# Design review of a minibinder against FrmR

The binder covers a mostly helical surface of the regulator protein FrmR from Moorella. A hydrophobic strip rich in leucine, valine and alanine runs along this site, with acidic side chains beside it and a loop offering backbone hydrogen-bond partners at one end.

Target sequence: MDDTREEIVKRLQIVQGHVAGLVRMVERGESCPTVLHQLAAIRSAVYKITEMVLVIYADDCLDKLPQEKEGTGSSAQELVKLLCQFLK

Starting binder, 64 residues: NSEDEEDEGESEEERAIRASRALSVFGKIARRWLRRARASGDPKLYERVGNTIIDMLPDLLAAL

Predicted structure:
Amino acid sequence: MDDTREEIVKRLQIVQGHVAGLVRMVERGESCPTVLHQLAAIRSAVYKITEMVLVIYADDCLDKLPQEKEGTGSSAQELVKLLCQFLK
Amino acid sequence: NSEDEEDEGESEEERAIRASRALSVFGKIARRWLRRARASGDPKLYERVGNTIIDMLPDLLAAL
Repeated sequence: MDDTREEIVKRLQIVQGHVAGLVRMVERGESCPTVLHQLAAIRSAVYKITEMVLVIYADDCLDKLPQEKEGTGSSAQELVKLLCQFLK
Repeated sequence: NSEDEEDEGESEEERAIRASRALSVFGKIARRWLRRARASGDPKLYERVGNTIIDMLPDLLAAL
């Protein structure tokens, strides 16, 4: 079993519980600053997961690189697009 | 023009933080790729990985 994938699942489960708790806080009328602090923490956790997924994808790109035609780098170009899209 | 296209919804500080984060992840990937290519013992792969990293950087910077 891929240890990195397992860690991603664990982190996603933590975010899931965090979101569930935040839903209840909003339903009970918790203050806007309190809710915003929780949203910031969730966003930070999701960004970490995003980095981990991008590293897995980058490893896949490296594995494909010897099989791609020299000078094309299509997997590398796709990786640049993903970095720009998901880390903006 | 490019100044008008910057979209007044993102400050210079926010753009710098986003760019720093993207470059940090890119650096982690580049170091990981170079280590794996070096461990392979294939100097052609190492050279190709290095050239690929060099080619990716301008495209990444232009998109930030």

All structures and effects on binding described here come from computation, not from measurement. Target residues are marked as FrmR's or the target's, and all others belong to the binder.

In the starting design, helix 1 lays A22, V25, F26, I29 and W33 along the strip, while R21, R32 and R36 form salt bridges with the acidic group of FrmR E51, D59 and D63. From helix 2, M56 and A63 add packing and R48 reaches the target's loop. Each variant is made from, and compared with, the template, meaning the best design so far.

1. Our model estimates that K44→E, L45→A and E47→R leave binding about the same, and the template stays. Of these helix 2 positions, only L45 reaches the target, brushing FrmR P66, and alanine gives that up. Elsewhere, R48 loses some backbone hydrogen bonds but settles against FrmR P66, and A22 parts from FrmR L87, with no evident net cost.

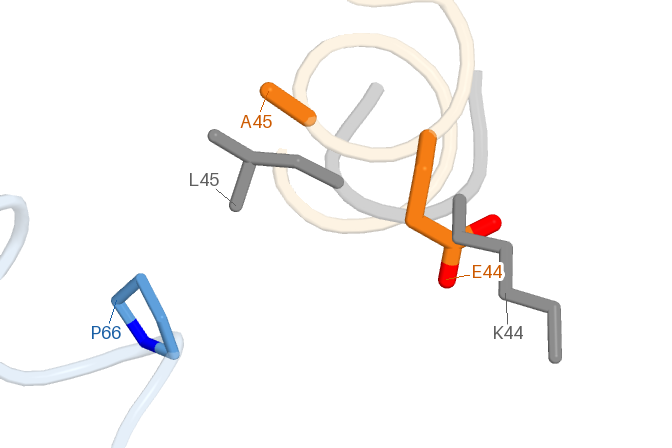
L45→A and K44→E with FrmR P66, showing old side chains in gray, new ones in orange and target residues in blue. Dashes in these pictures mark polar contacts in a single prediction; the text goes by what most predictions agree on, which may be fewer bonds.

2. Our model suggests that R18→D, V25→R and T52→E hinder recognition of the target, so they are dropped. In the template, R18 rests on FrmR L87 and K88, V25 lies among FrmR E51, L83 and L87, and T52 grazes FrmR L65 and A76. The variant cannot be placed reliably, so it is only an inference that new charges fit poorly beside these largely nonpolar partners.

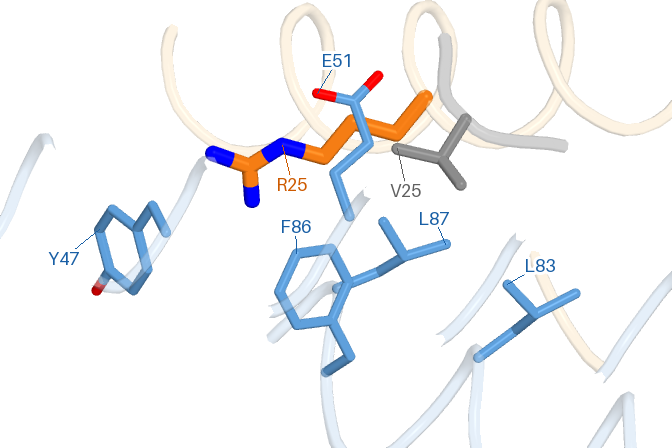
V25→R with FrmR Y47, E51, L83, F86 and L87.

3. With A22→I, R38→A and E47→R, the binder is predicted to hold the target more firmly, and this variant becomes the template. On helix 1, A22 meets only FrmR L87, whereas the larger isoleucine also reaches FrmR C84, although V25 slips off FrmR L83. Positions 38 and 47 make no lasting contact. Fuller hydrophobic packing at 22 is a plausible cause, but it is not tested alone.

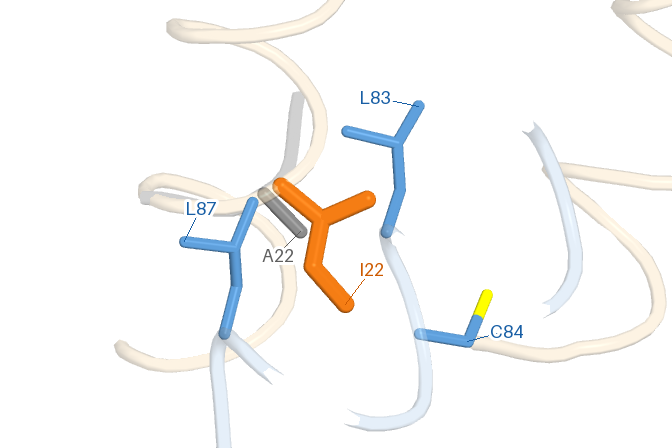
A22→I with FrmR L83, C84 and L87.

4. When introduced into this binder, R15→Y and L60→I improve predicted binding, and both are carried forward. Position 15 stays off the target, and position 60 on helix 2 sits against FrmR V80 with either side chain. D59 now also meets FrmR V80, while I29 leaves FrmR L79. Isoleucine's different branching may adjust the fit, but the contacts do not single out either mutation.

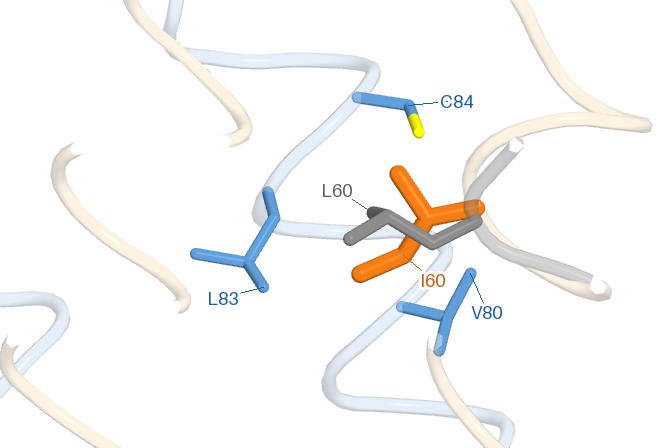
L60→I with FrmR V80, L83 and C84.

5. For D7→L, S24→T and V25→A, computed binding deteriorates relative to the template, which is kept. Positions 7 and 24 lie outside the interface. Valine at 25 presses on FrmR E51 and L87, which the shorter alanine only skims. D59 also leaves FrmR V80, while I29 regains FrmR L79. Thinner packing may contribute, but the loss cannot be assigned to any one mutation.

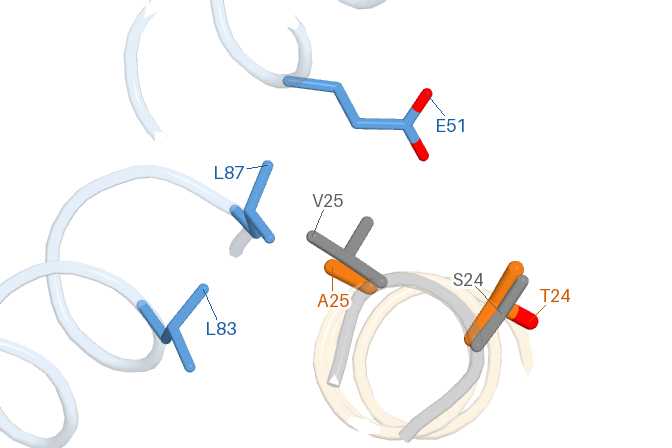
V25→A and S24→T with FrmR E51, L83 and L87.

6. Our model estimates that V25→P, F26→Y and V49→I greatly diminish binding, and none is kept. In the template, V25 lies against FrmR E51 and L87, F26 lightly touches FrmR L83, and V49 grazes FrmR L62 and L65. No dependable complex emerges for the variant. Proline lacks the backbone NH that a helix needs, so it may distort helix 1 within the binding face.

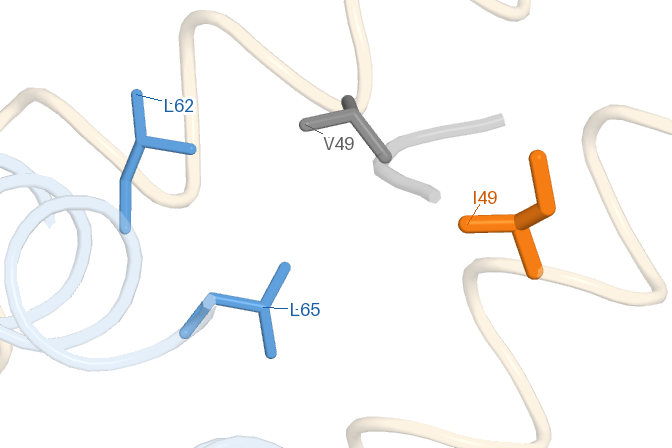
V49→I with FrmR L62 and L65, the variant overlaid on the template's pose.

7. Our model suggests that R32→E and R48→D hinder recognition, so the template stands. R32 on helix 1 lies across FrmR V55 and forms a salt bridge with FrmR D59, which glutamate scarcely reaches. R48 on helix 2 hydrogen-bonds to the backbone of FrmR L65, E68 and K69, whereas aspartate loses touch with the target. Acids probably suit neither place, since they cannot donate to carbonyls and are repelled by nearby carboxylates.

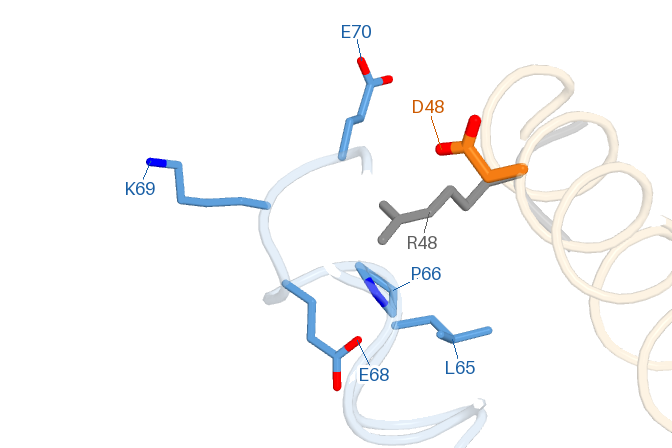
R48→D with FrmR L65, P66, E68, K69 and E70.

8. With I17→R, V25→A and D55→R, the binder is expected to hold the target more firmly, and all three enter the template. R17 stays off the target, A25 keeps FrmR E51 but releases FrmR L87, and R55 just reaches FrmR G71. R21 gains hydrogen bonds to FrmR Y47 and the backbone of FrmR L87, and K28 settles on FrmR E51, though D59 leaves FrmR V80. The added positive charge may suit this acidic site. V25→A also appears in variant 5, so the accompanying mutations seem to decide the outcome.

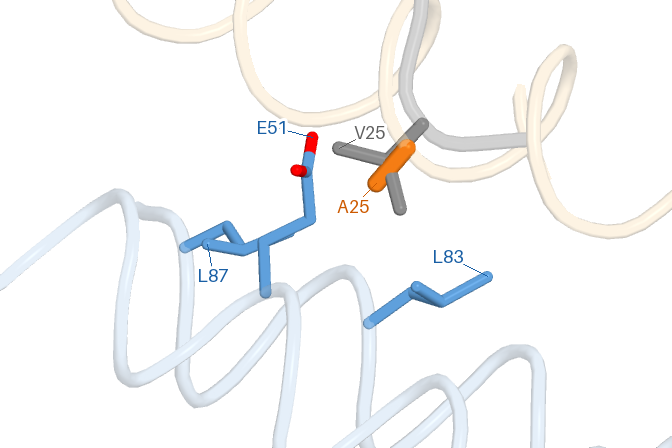
V25→A with FrmR E51, L83 and L87.

9. When introduced into this binder, S2→M, E5→N and K28→L have essentially no effect on predicted binding and are not adopted. Positions 2 and 5 sit in a loop outside the interface. K28 forms a salt bridge with FrmR E51 but also lies near the positive FrmR K48. Leucine removes both attraction and repulsion and rests on FrmR E51 and V55, which may be an even trade.

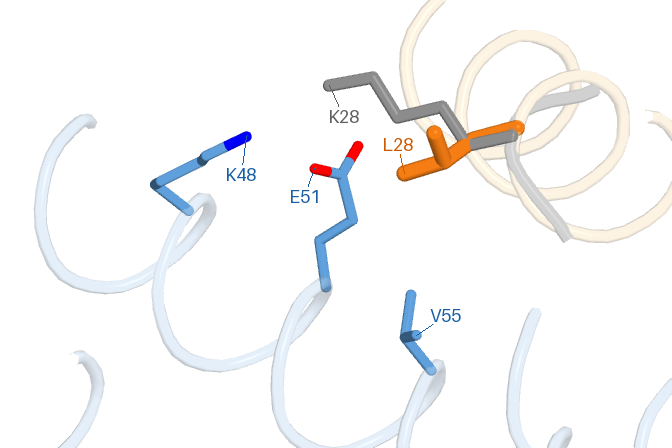
K28→L with FrmR K48, E51 and V55.

10. For R48→Q, R55→K and A63→E, modelled binding falls below that of the template, which remains. Glutamine at 48 keeps the backbone hydrogen bond to FrmR L65 but no longer reaches FrmR E68 or E70. K55 loses the faint contact with FrmR G71, and E63 puts a charge against FrmR C84. A looser hold on the target's loop is one likely contributor.

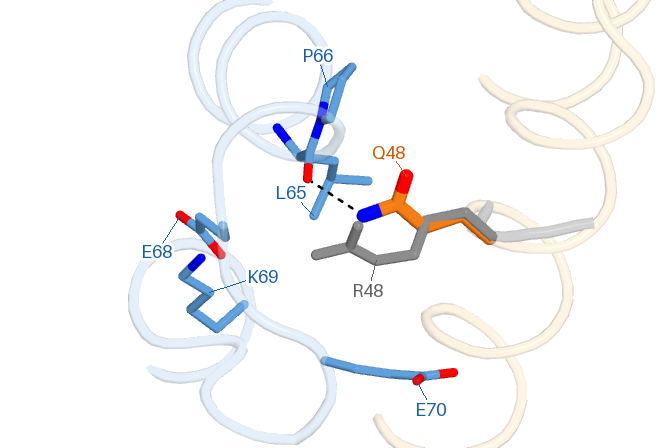
R48→Q with FrmR L65, P66, E68, K69 and E70.

11. Our model estimates that A25→M, I29→A and R48→D sharply diminish binding, and they are discarded. The variant's position on the target is uncertain, so the reasoning rests on the template. Alanine probably leaves a gap where I29 meets FrmR A58, L79 and L83, methionine may crowd FrmR E51, and aspartate cannot supply R48's hydrogen bonds to the loop.

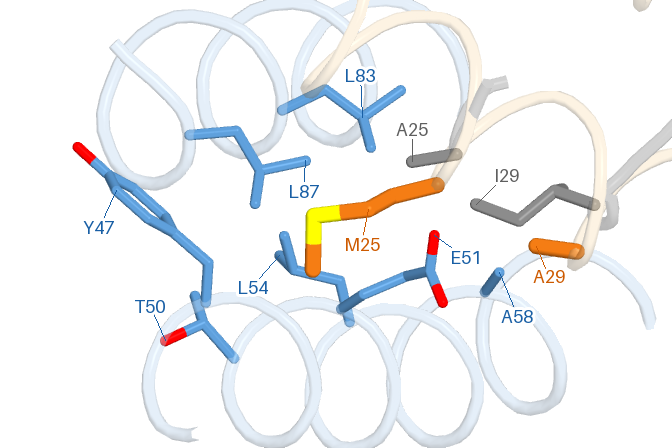
A25→M and I29→A overlaid on the template's pose, with target residues including E51, L54, A58, L83 and L87.

12. Our model suggests that R36→A, T52→V and I60→F severely hinder recognition, leaving the template unchanged. Alanine at 36 on helix 1 removes the salt bridges to FrmR D59 and D63, and valine at 52 only grazes FrmR L65, where threonine sits snugly. F60 extends from FrmR V80 to FrmR L83 and C84. That wider contact may be too bulky, or may simply fail to repay the lost charge pairing.

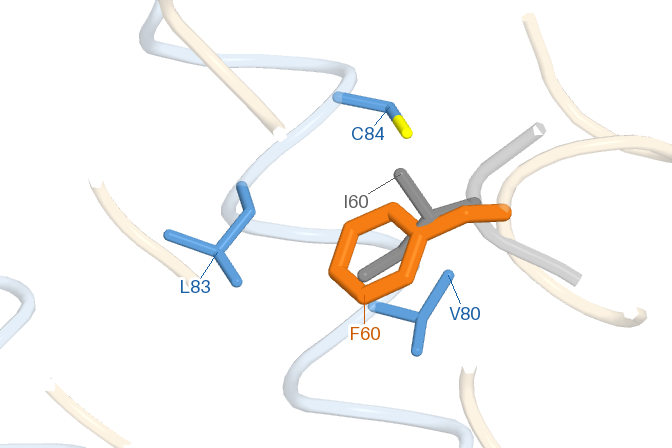
I60→F with FrmR V80, L83 and C84.

13. With R32→E, R36→E and A63→H, the binder is predicted to hold the target far less firmly, and the variant is set aside. The salt bridges to FrmR D59 and D63 disappear. E32 loses contact, while E36 stays on FrmR L62 with its negative charge close to FrmR D59. H63 adds packing on FrmR V80, but turning attraction into repulsion probably outweighs it.

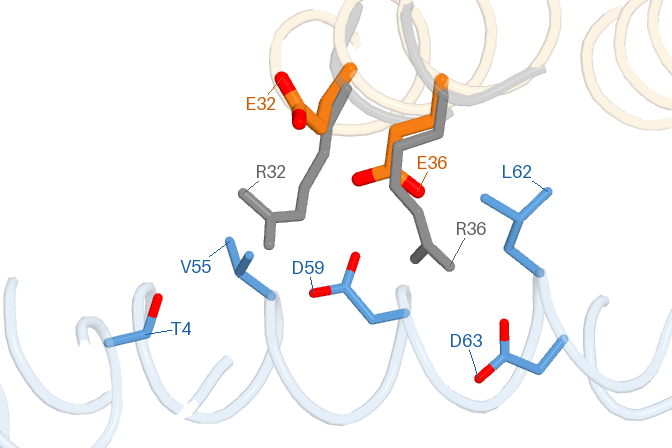
R36→E and R32→E with FrmR T4, V55, D59, L62 and D63.

14. When introduced into this binder, K28→R, R48→Q and T52→S strongly impair predicted binding, so none is retained. R28 reproduces lysine's contacts. Q48 keeps only a hydrogen bond to the backbone of FrmR L65, and S52, lacking threonine's methyl group, hardly meets that leucine. Loosening the packing on FrmR L65 from both positions may explain why the loss is larger than in variant 10.

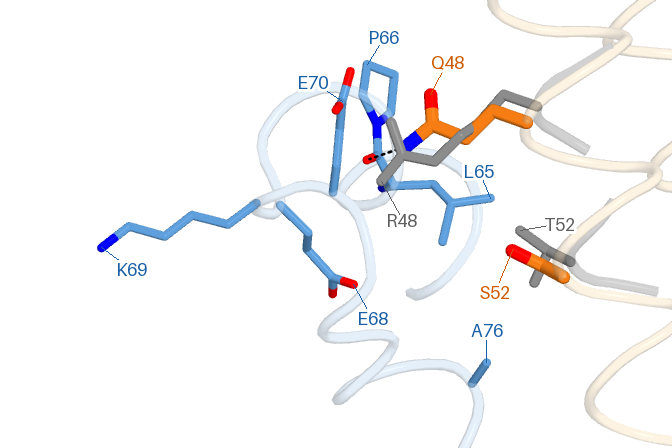
R48→Q and T52→S with FrmR L65, P66, E68, K69, E70 and A76.

15. For E3→S, E12→P and Y15→R, computed binding deteriorates, and the template is kept. None of these positions holds the target before or after, so the contacts do not explain the result. Y15→R reverses a mutation from variant 4, and proline could alter the start of helix 1, but their effects are not separated.

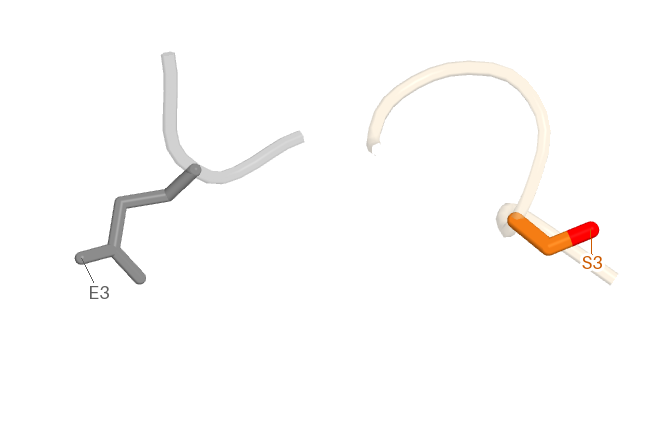
E3→S, with the template overlaid on the variant's pose and no target residue near enough to draw.

16. Our model estimates that I29→V and R32→K diminish binding, and neither is carried forward. Valine, one carbon smaller, keeps FrmR A58 but loses FrmR L79 and L83. Lysine preserves the salt bridge with FrmR D59 but no longer covers FrmR V55, and W33 comes away from FrmR C61. Both mutations conserve chemical character, which suggests that reach and shape also matter here.

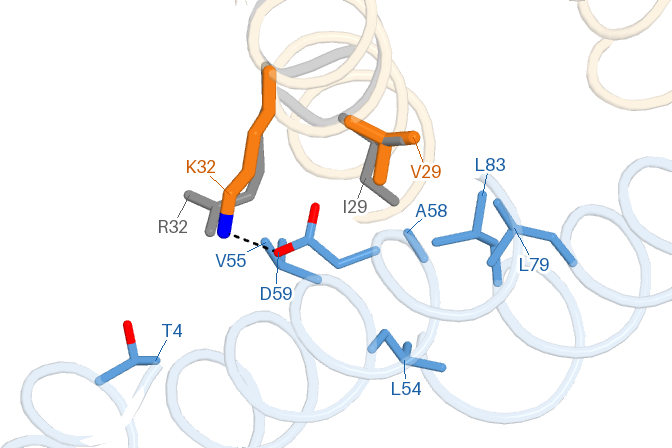
I29→V and R32→K with target residues including V55, A58, D59, L79 and L83.

17. Our model suggests that R32→G, R48→K and I60→R greatly hinder recognition, so the template stays. There is no trustworthy bound structure to inspect. Glycine would forfeit the salt bridge to FrmR D59 and may loosen helix 1, lysine may not span the loop's backbone as arginine does, and R60 would bring a charge to the nonpolar FrmR V80.

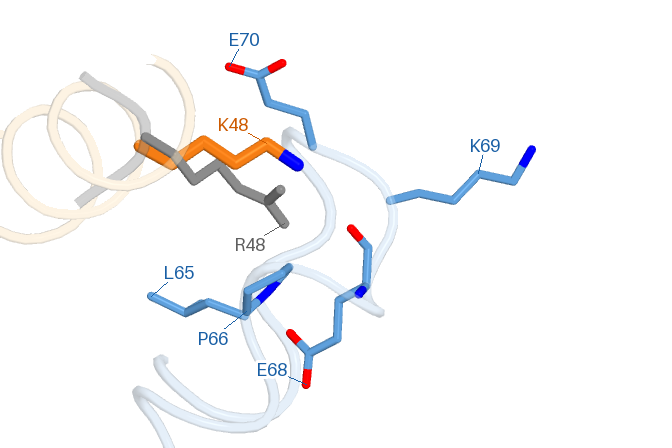
R48→K overlaid on the template's pose, with FrmR L65, P66, E68, K69 and E70.

18. With R21→M, F26→K and L45→W, the binder is expected to hold the target much less firmly, and the mutations are dropped. Its placement is again unresolved. Methionine cannot replace R21's hydrogen bonds to FrmR Y47 and the backbone of FrmR L87 and K88, and lysine would put a charge where F26 meets FrmR L83. What tryptophan does near FrmR P66 is unclear.

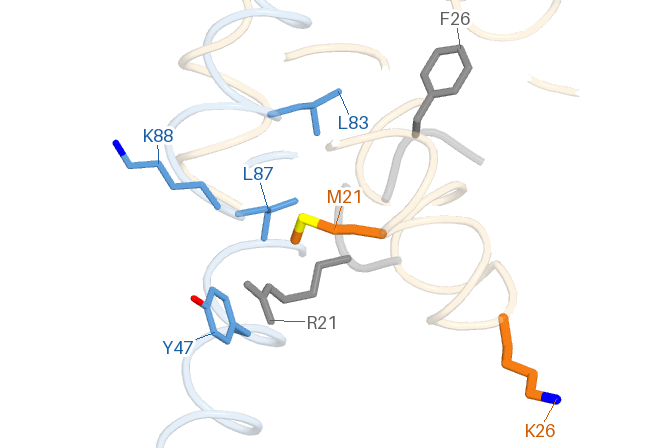
R21→M and F26→K overlaid on the template's pose, with FrmR Y47, L83, L87 and K88.

19. When introduced into this binder, S20→D, R48→Q and L64→I impair predicted binding and are not kept. Positions 20 and 64 have no persistent target contact in either form. Q48 retains FrmR L65 but loses the backbone hydrogen bond to FrmR E68 and the packing on FrmR E70. This repeats the pattern of variant 10 and supports the inference that arginine's reach is useful.

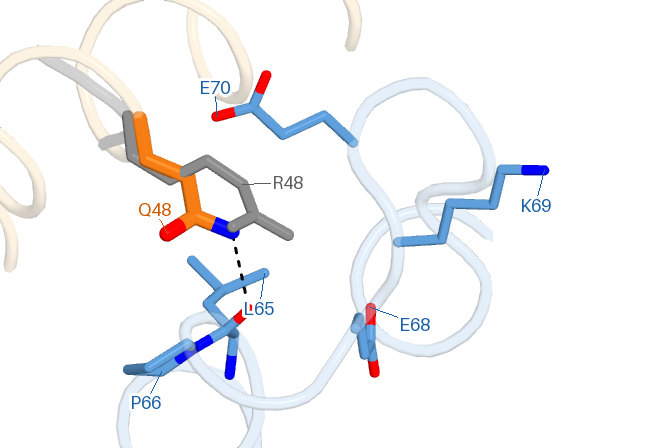
R48→Q with FrmR L65, P66, E68, K69 and E70.

The best design overall is variant 8, which carries A22→I, R38→A and E47→R from variant 3, R15→Y and L60→I from variant 4, and its own I17→R, V25→A and D55→R. It is predicted to bind far better than the starting design, and its interface is modelled with confidence.

Final binder: NSEDEEDEGESEEEYARRASRILSAFGKIARRWLRRAAASGDPKLYRRVGNTIIRMLPDILAAL

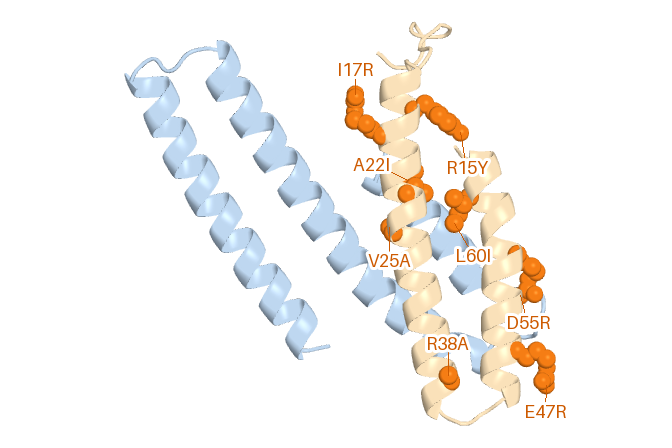
The whole final complex, with FrmR in pale blue, the binder in pale orange and side chains that differ from the start as orange spheres.

Against this target, the predictions favor a hydrophobic face bordered by arginines. On helix 1, that means I22 against FrmR C84 and L87, F26 on FrmR L83, and I29 spanning FrmR A58, L79 and L83. On helix 2, T52 covers FrmR L65 and I60 covers FrmR V80. W33 and M56 also pack broadly, though alternatives to them are untested. Position 25 accommodates alanine or valine, and position 28 appears to accept lysine or leucine.

Around that face, the predictions favor R32 and R36 at the acidic patch of FrmR D59 and D63, R48 at the backbone of FrmR L65 and E68, and R21 at FrmR Y47. Because mutations always come in groups, each preference is an inference. On that evidence, the changes to avoid are acidic or shorter side chains at 32, 36 and 48, a smaller side chain at 29, proline at 25, and charges at 25, 26 or 60, where the binder meets the hydrophobic strip.